The target is the head-tail adaptor protein from Thermaceae.

Target sequence: MNNVLARIYTTKQRLDAGFRVDEIGALLLEQPAQLVSPTRPWERAAALEGIFSATLYVQSAEDLTPSDIAVTEDLASGQSRQWRILRHANSGPEWRLELASREVRRGP

Starting minibinder sequence: MLKLGKSAAHATREELRALAKELKRIRNSDDEELAEFIKMVAGGDNKSREDLLEAVLLVMMFADEEGMSDKEQLKLFKRAVRIADRIVEEQEAQ

The two are predicted to dock like this:
Amino acid sequence: MNNVLARIYTTKQRLDAGFRVDEIGALLLEQPAQLVSPTRPWERAAALEGIFSATLYVQSAEDLTPSDIAVTEDLASGQSRQWRILRHANSGPEWRLELASREVRRGP
Amino acid sequence: MLKLGKSAAHATREELRALAKELKRIRNSDDEELAEFIKMVAGGDNKSREDLLEAVLLVMMFADEEGMSDKEQLKLFKRAVRIADRIVEEQEAQ
């Protein structure tokens, strides 16, 4: 059941004082998708370290291999969250994107 | 293993399966072997703590594919976080 509006992006990288800074790049896809929050003990421990995980299921004929960032807007609440895409798995039109959310500092 | 310049996020199914098998071999080995695995998953040296913890999340996804119990996964995660913190300390000492 789709519960979010997902926007899937590439990233672009800039050097800021010799340090690499990731910024949101091109929009690859915008559509409703299913966001699943895991409940395992290690995932709760990861949240205490400031890293949250989730899985995003997207139906797309587009090649999402270049995707690096997902922004999800909860369809019920309107709340938005930004995620880094750690892993892609694809079977036909279904993409499974393994996500992490951390406190990512945006550039200027 | 991963091809030159390719992150685990873009690895093929066969590469991911090989990474999971390698984790099965090293999860009970010494901390140095696991540290090198984490660095390889993160894409090399000189990574921030946040980057290393993202790599640890990927390691845990591999552990799940091996069918590790929740208890084993939690133990591995805590160990991996300690190792990530040590990696950061060593980088800062250089």

Every structure and binding effect described here is computed, and none is measured.

The first trial, Glu54Lys, is predicted to destabilize the complex. In the binder's third helix, Glu54 forms salt bridges with target Arg84 and Arg102. Lysine instead places a positive charge beside Arg84, and binder Asp51 also loses its bridge to Arg102. Charge repulsion is the likely cause. The starting design remains the incumbent, the best design so far.

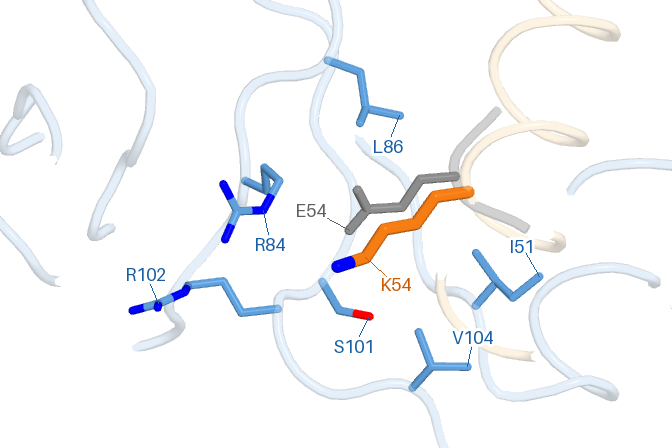
Glu54Lys near target Arg84 and Arg102, with the old side chain gray, the new one orange and target residues blue. These views use one predicted model apiece and draw its polar contacts as dashes; the text goes by what most predictions agree on, which may be fewer bonds.

For predicted binding, Met61Lys is neutral. The third-helix methionine rests against target Leu86 and Glu98, whereas lysine pairs with target Glu43 and Glu98 and hydrogen-bonds to Ser53. These polar gains may only repay the cost of taking a charge out of water. The change is not kept.

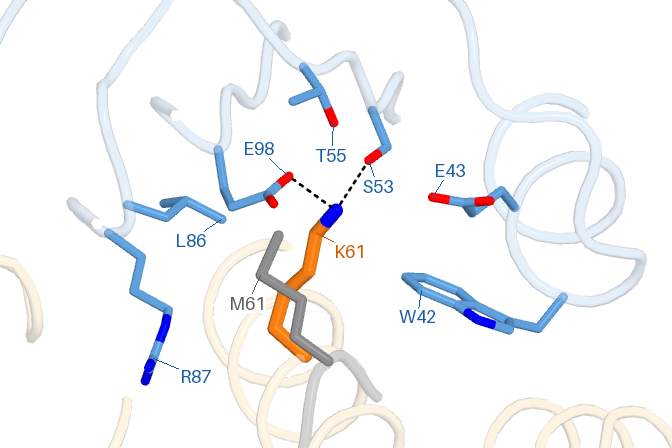
Met61Lys among target Trp42, Glu43, Ser53, Leu86 and Glu98.

For the binder carrying Asp64Ile/Phe77Val, modelled association is disfavored relative to the incumbent. Isoleucine trades a salt bridge with target Arg40 for contact with Trp42. In the fourth helix, Phe77 spans target Trp42, Ala45, Ala46 and Glu49, but the smaller valine reaches only Trp42. The pose shifts, and either change could be responsible.

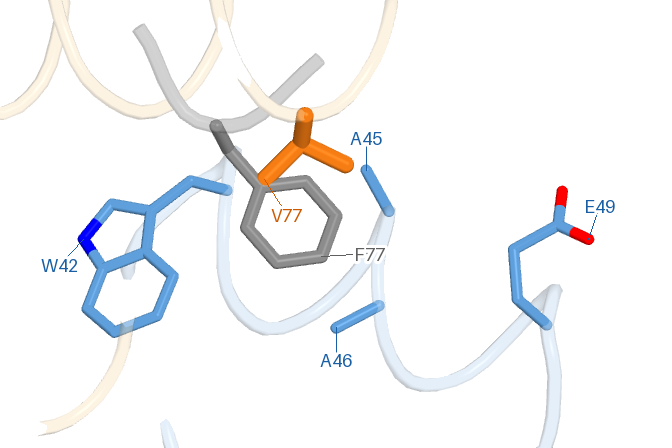
Phe77Val beside target Trp42, Ala45, Ala46 and Glu49.

If you make Glu65Pro, predicted binding goes down. The glutamate's salt bridge with target Arg87 disappears, and proline only grazes target Arg40. Lacking a backbone amide hydrogen, proline may also unsettle this part of the third helix.

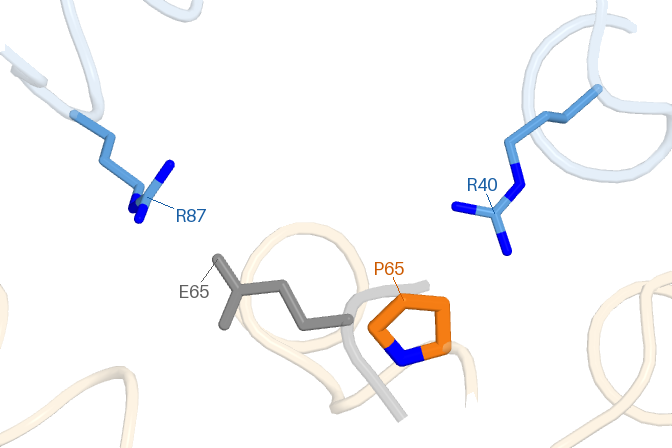
Glu65Pro with target Arg40 and Arg87.

Arg13Val/Asp51Glu destabilizes the modelled complex. Position 13, in the first helix, has no lasting contact before or after. At position 51, glutamate keeps the charge but loses aspartate's salt bridge to target Arg102. Side-chain length may matter here, though the trial does not separate the two changes.

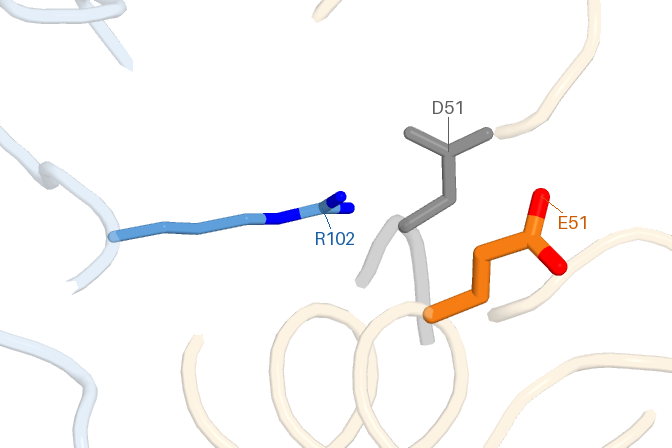
Asp51Glu near target Arg102.

Asp64Asn is computed to be neutral for binding. The salt bridge to target Arg40 becomes a hydrogen bond, which suggests that an uncharged polar partner serves about as well in this pose. The incumbent stays.

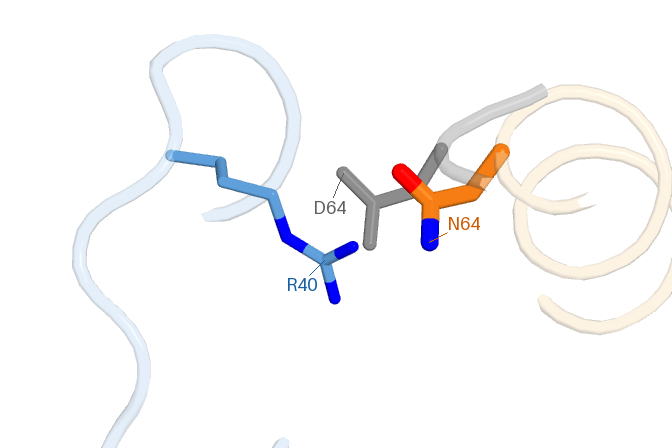
Asp64Asn next to target Arg40.

With Glu50Pro/Leu57Val, predicted association is favored over the incumbent. Proline, early in the third helix, still lies against target Arg102 but gives up a backbone hydrogen bond to it. Valine touches the same hydrophobic target residues as leucine: Trp42, Ile51 and Leu86. The contacts do not explain the gain, although proline may stiffen the start of the helix, or valine may fit more easily. Both changes are carried forward.

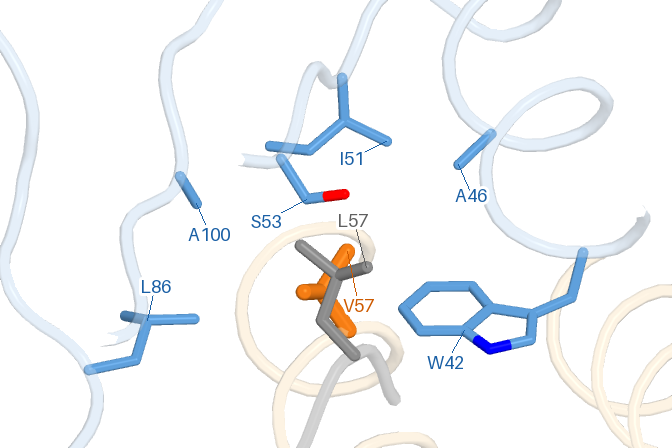
Leu57Val among target Trp42, Ile51 and Leu86.

Make Glu54Lys/Glu65Arg in this new incumbent, and computed binding falls. Lys54 still touches target Arg102, but neither it nor binder Asp51 forms a salt bridge there. Arg65 loses the glutamate's pairing with target Arg87 and finds no replacement. Both changes put positive charge where the target's arginines appear to prefer negative.

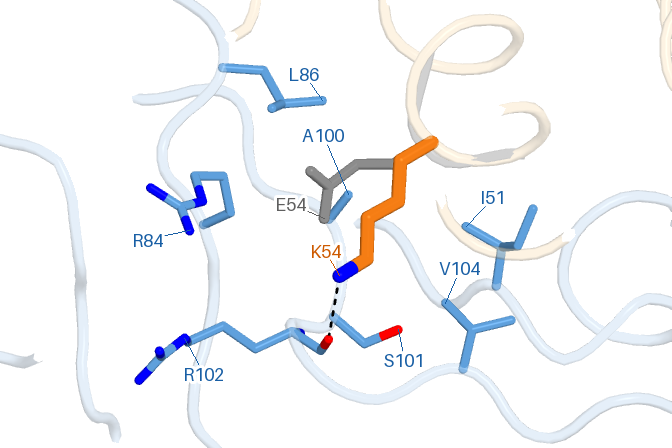
Glu54Lys with target Ile51, Arg84, Arg102 and Val104.

Met61Lys/Leu74Glu is predicted to stabilize the complex. Lys61 again engages target Glu43, Glu98 and Ser53, despite the nearby positive charge of target Arg40. In the fourth helix, Glu74 sits against target Pro41 as leucine did. The pose shifts, and binder loop residues Ala8, Ala9 and Ala11 gain backbone hydrogen bonds to target Arg84. Met61Lys alone was neutral in the starting design, so the benefit may come from Glu74, from the pair, or from their interplay with the earlier changes. Both join the incumbent.

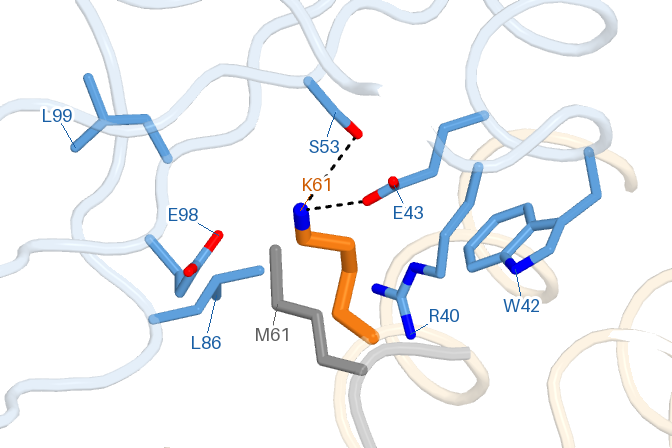
Met61Lys surrounded by target Arg40, Trp42, Glu43, Ser53 and Glu98.

For modelled binding, Arg17Val/Arg49Leu is strongly detrimental. Valine removes a first-helix positive charge near target Arg87, which would ordinarily be welcome. Leucine, however, abolishes the salt bridge between binder Arg49 and target Glu49. That loss is the more plausible cause, but neither change is tested alone.

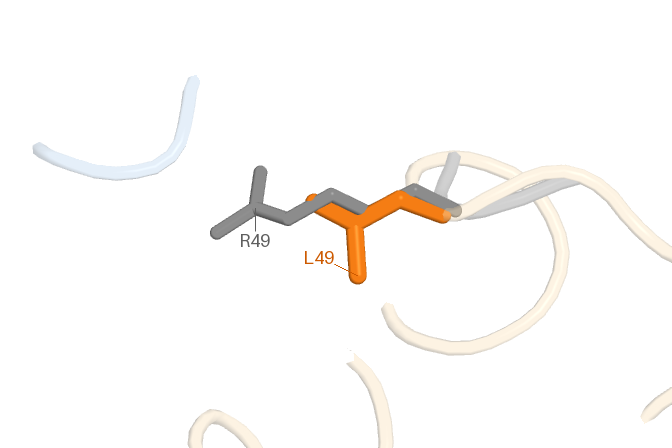
Arg49Leu, with the old binder laid onto the new pose and no target residue near enough to draw.

For the binder carrying Ala11Tyr/Thr12Ser, association is predicted to be less favorable than for the incumbent. The pose moves, and neither new loop residue keeps hold of the target. Binder positions 8, 9 and 11 lose their backbone hydrogen bonds to target Arg84, perhaps because a bulky tyrosine keeps the loop from lying close.

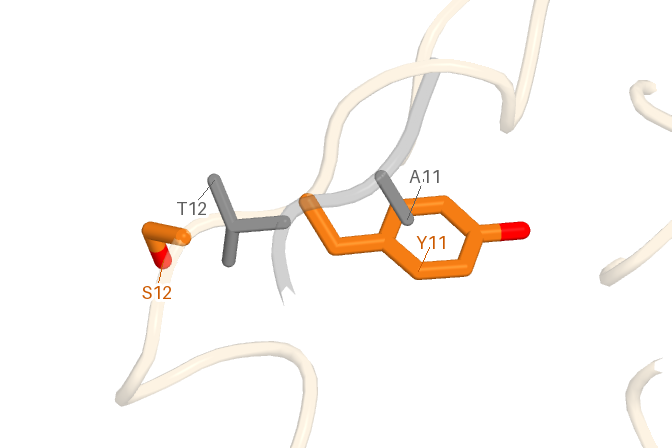
Ala11Tyr/Thr12Ser, with the old binder overlaid on the new pose and the target too distant to appear.

If you make Val57Phe/Asp64Lys, expected binding drops sharply. Phenylalanine reaches beyond target Trp42 and Ile51 to Glu43, Ala46 and Ser53, while binder Lys61 loses its hydrogen bond to Ser53. Lys64 replaces a salt bridge to target Arg87 with a like charge near Arg40. Crowding and repulsion may both contribute, and touching more of the target does not guarantee a better fit.

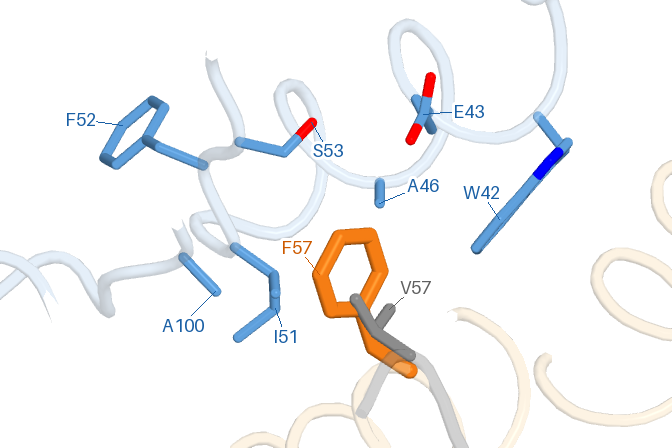
Val57Phe against target Trp42, Glu43, Ala46, Ile51 and Ser53.

Glu54Tyr greatly destabilizes the computed complex. The salt bridge to target Arg102 is lost, and in a shifted pose tyrosine lies against target Phe52, Arg87 and Glu98. The binder's loop leaves target Arg84 for Arg96. Together with the lysine trials, this suggests that the acid at position 54 helps hold the binder in place.

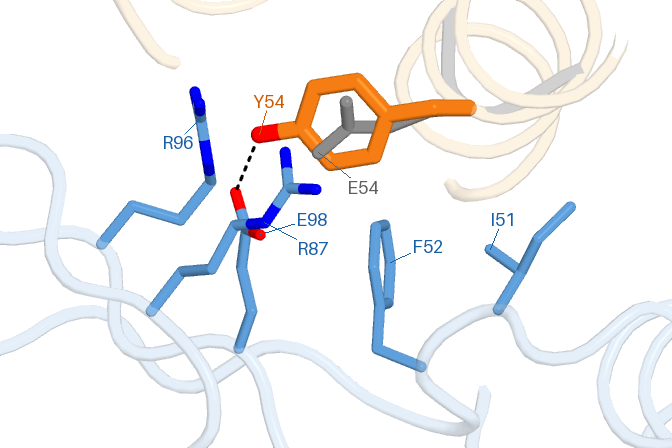
Glu54Tyr near target Phe52, Arg87 and Glu98, with the old binder laid onto the new pose.

Pro50Glu/Val57Leu is predicted to be highly detrimental to binding. It restores the starting residues, yet contacts at both positions look much the same, and the visible loss is binder Lys61's hydrogen bond to target Ser53. That hardly explains so large an effect, but the reversal supports keeping Pro50 and Val57 as a pair.

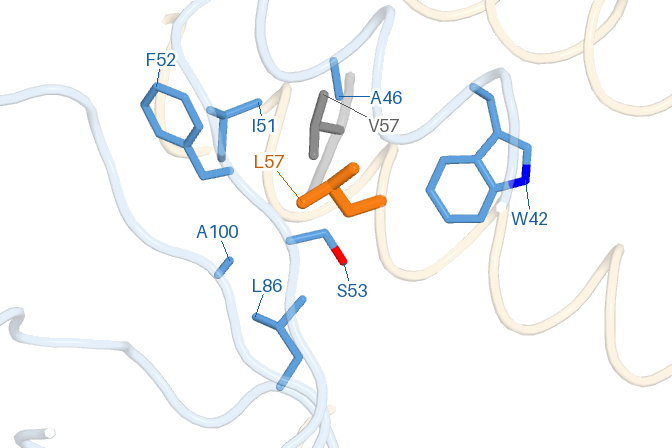
Val57Leu beside target Trp42, Ile51 and Ser53.

With Lys78His, modelled association is favored over the incumbent. The fourth-helix lysine has no persistent partner, and histidine merely brushes target Ala45. Nearby, binder Glu74 gains packing against target Trp42 and a hydrogen bond to its backbone, while other contacts lapse, including binder Phe77's with Ala45. The benefit may therefore be indirect. The change is kept.

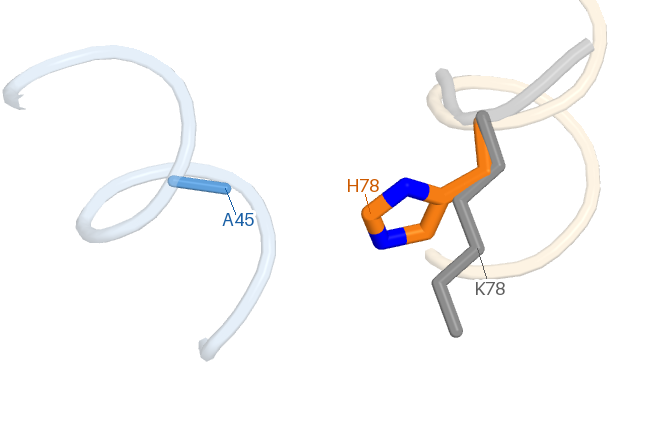
Lys78His near target Ala45.

Make Arg13Phe/Leu58Gly, and predicted binding falls steeply. Although disengaged in the starting design, Arg13 now pairs with target Asp68 and hydrogen-bonds to the backbone of Ser67, Ile85 and Leu86. Phenylalanine cannot make these polar bonds and rests on target Ala89. Glycine gives up Leu58's packing against target Leu86 and may loosen the helix. The pose shifts and the loop releases target Arg84, with neither change isolated as the cause.

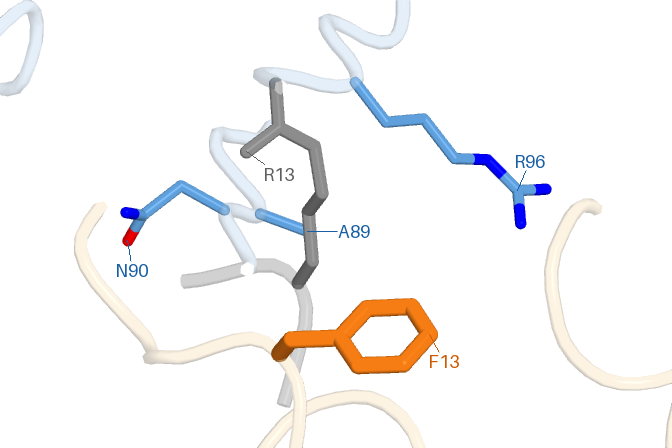
Arg13Phe near target Ala89, Asn90 and Arg96, with the old binder overlaid on the new pose.

The best design overall carries Glu50Pro/Leu57Val/Met61Lys/Leu74Glu/Lys78His. It is predicted to bind far better than the start, through a confidently modelled interface.

Final sequence: MLKLGKSAAHATREELRALAKELKRIRNSDDEELAEFIKMVAGGDNKSRPDLLEAVVLVMKFADEEGMSDKEQEKLFHRAVRIADRIVEEQEAQ

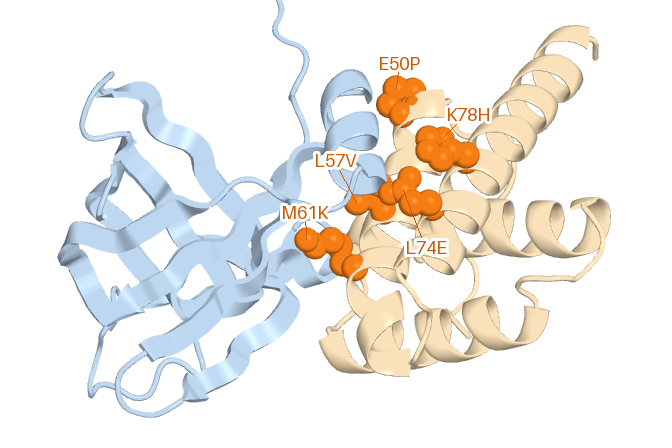
The final complex, with the target pale blue, the binder pale orange and side chains that differ from the start as orange spheres.

The predictions favor a binder that covers target Trp42, Ile51 and Leu86 with well-sized hydrophobic side chains: a compact Val57, accompanied by Pro50, along with Leu58, Met60, Phe62 and Phe77. Around this patch they favor complementary charges. Binder Asp51 and Glu54 meet target Arg102, binder Asp64 meets target Arg40 and Arg87, and binder Arg49 and Arg13 meet target Glu49 and Asp68 respectively. Lys61, facing target Glu43 and Glu98, is favored together with Glu74, and histidine is preferred to lysine at position 78. Small residues in the binder's early loop appear to let its backbone reach target Arg84.

The predictions argue against positive charges at binder positions 54, 64 and 65, tyrosine at 54, proline at 65, extra bulk at 11 or 57, smaller side chains at 58 or 77, and loss of the arginines at 13 and 49. Of these, only the warnings about position 54 and proline at 65 rest on single changes, while the rest are inferred from paired ones.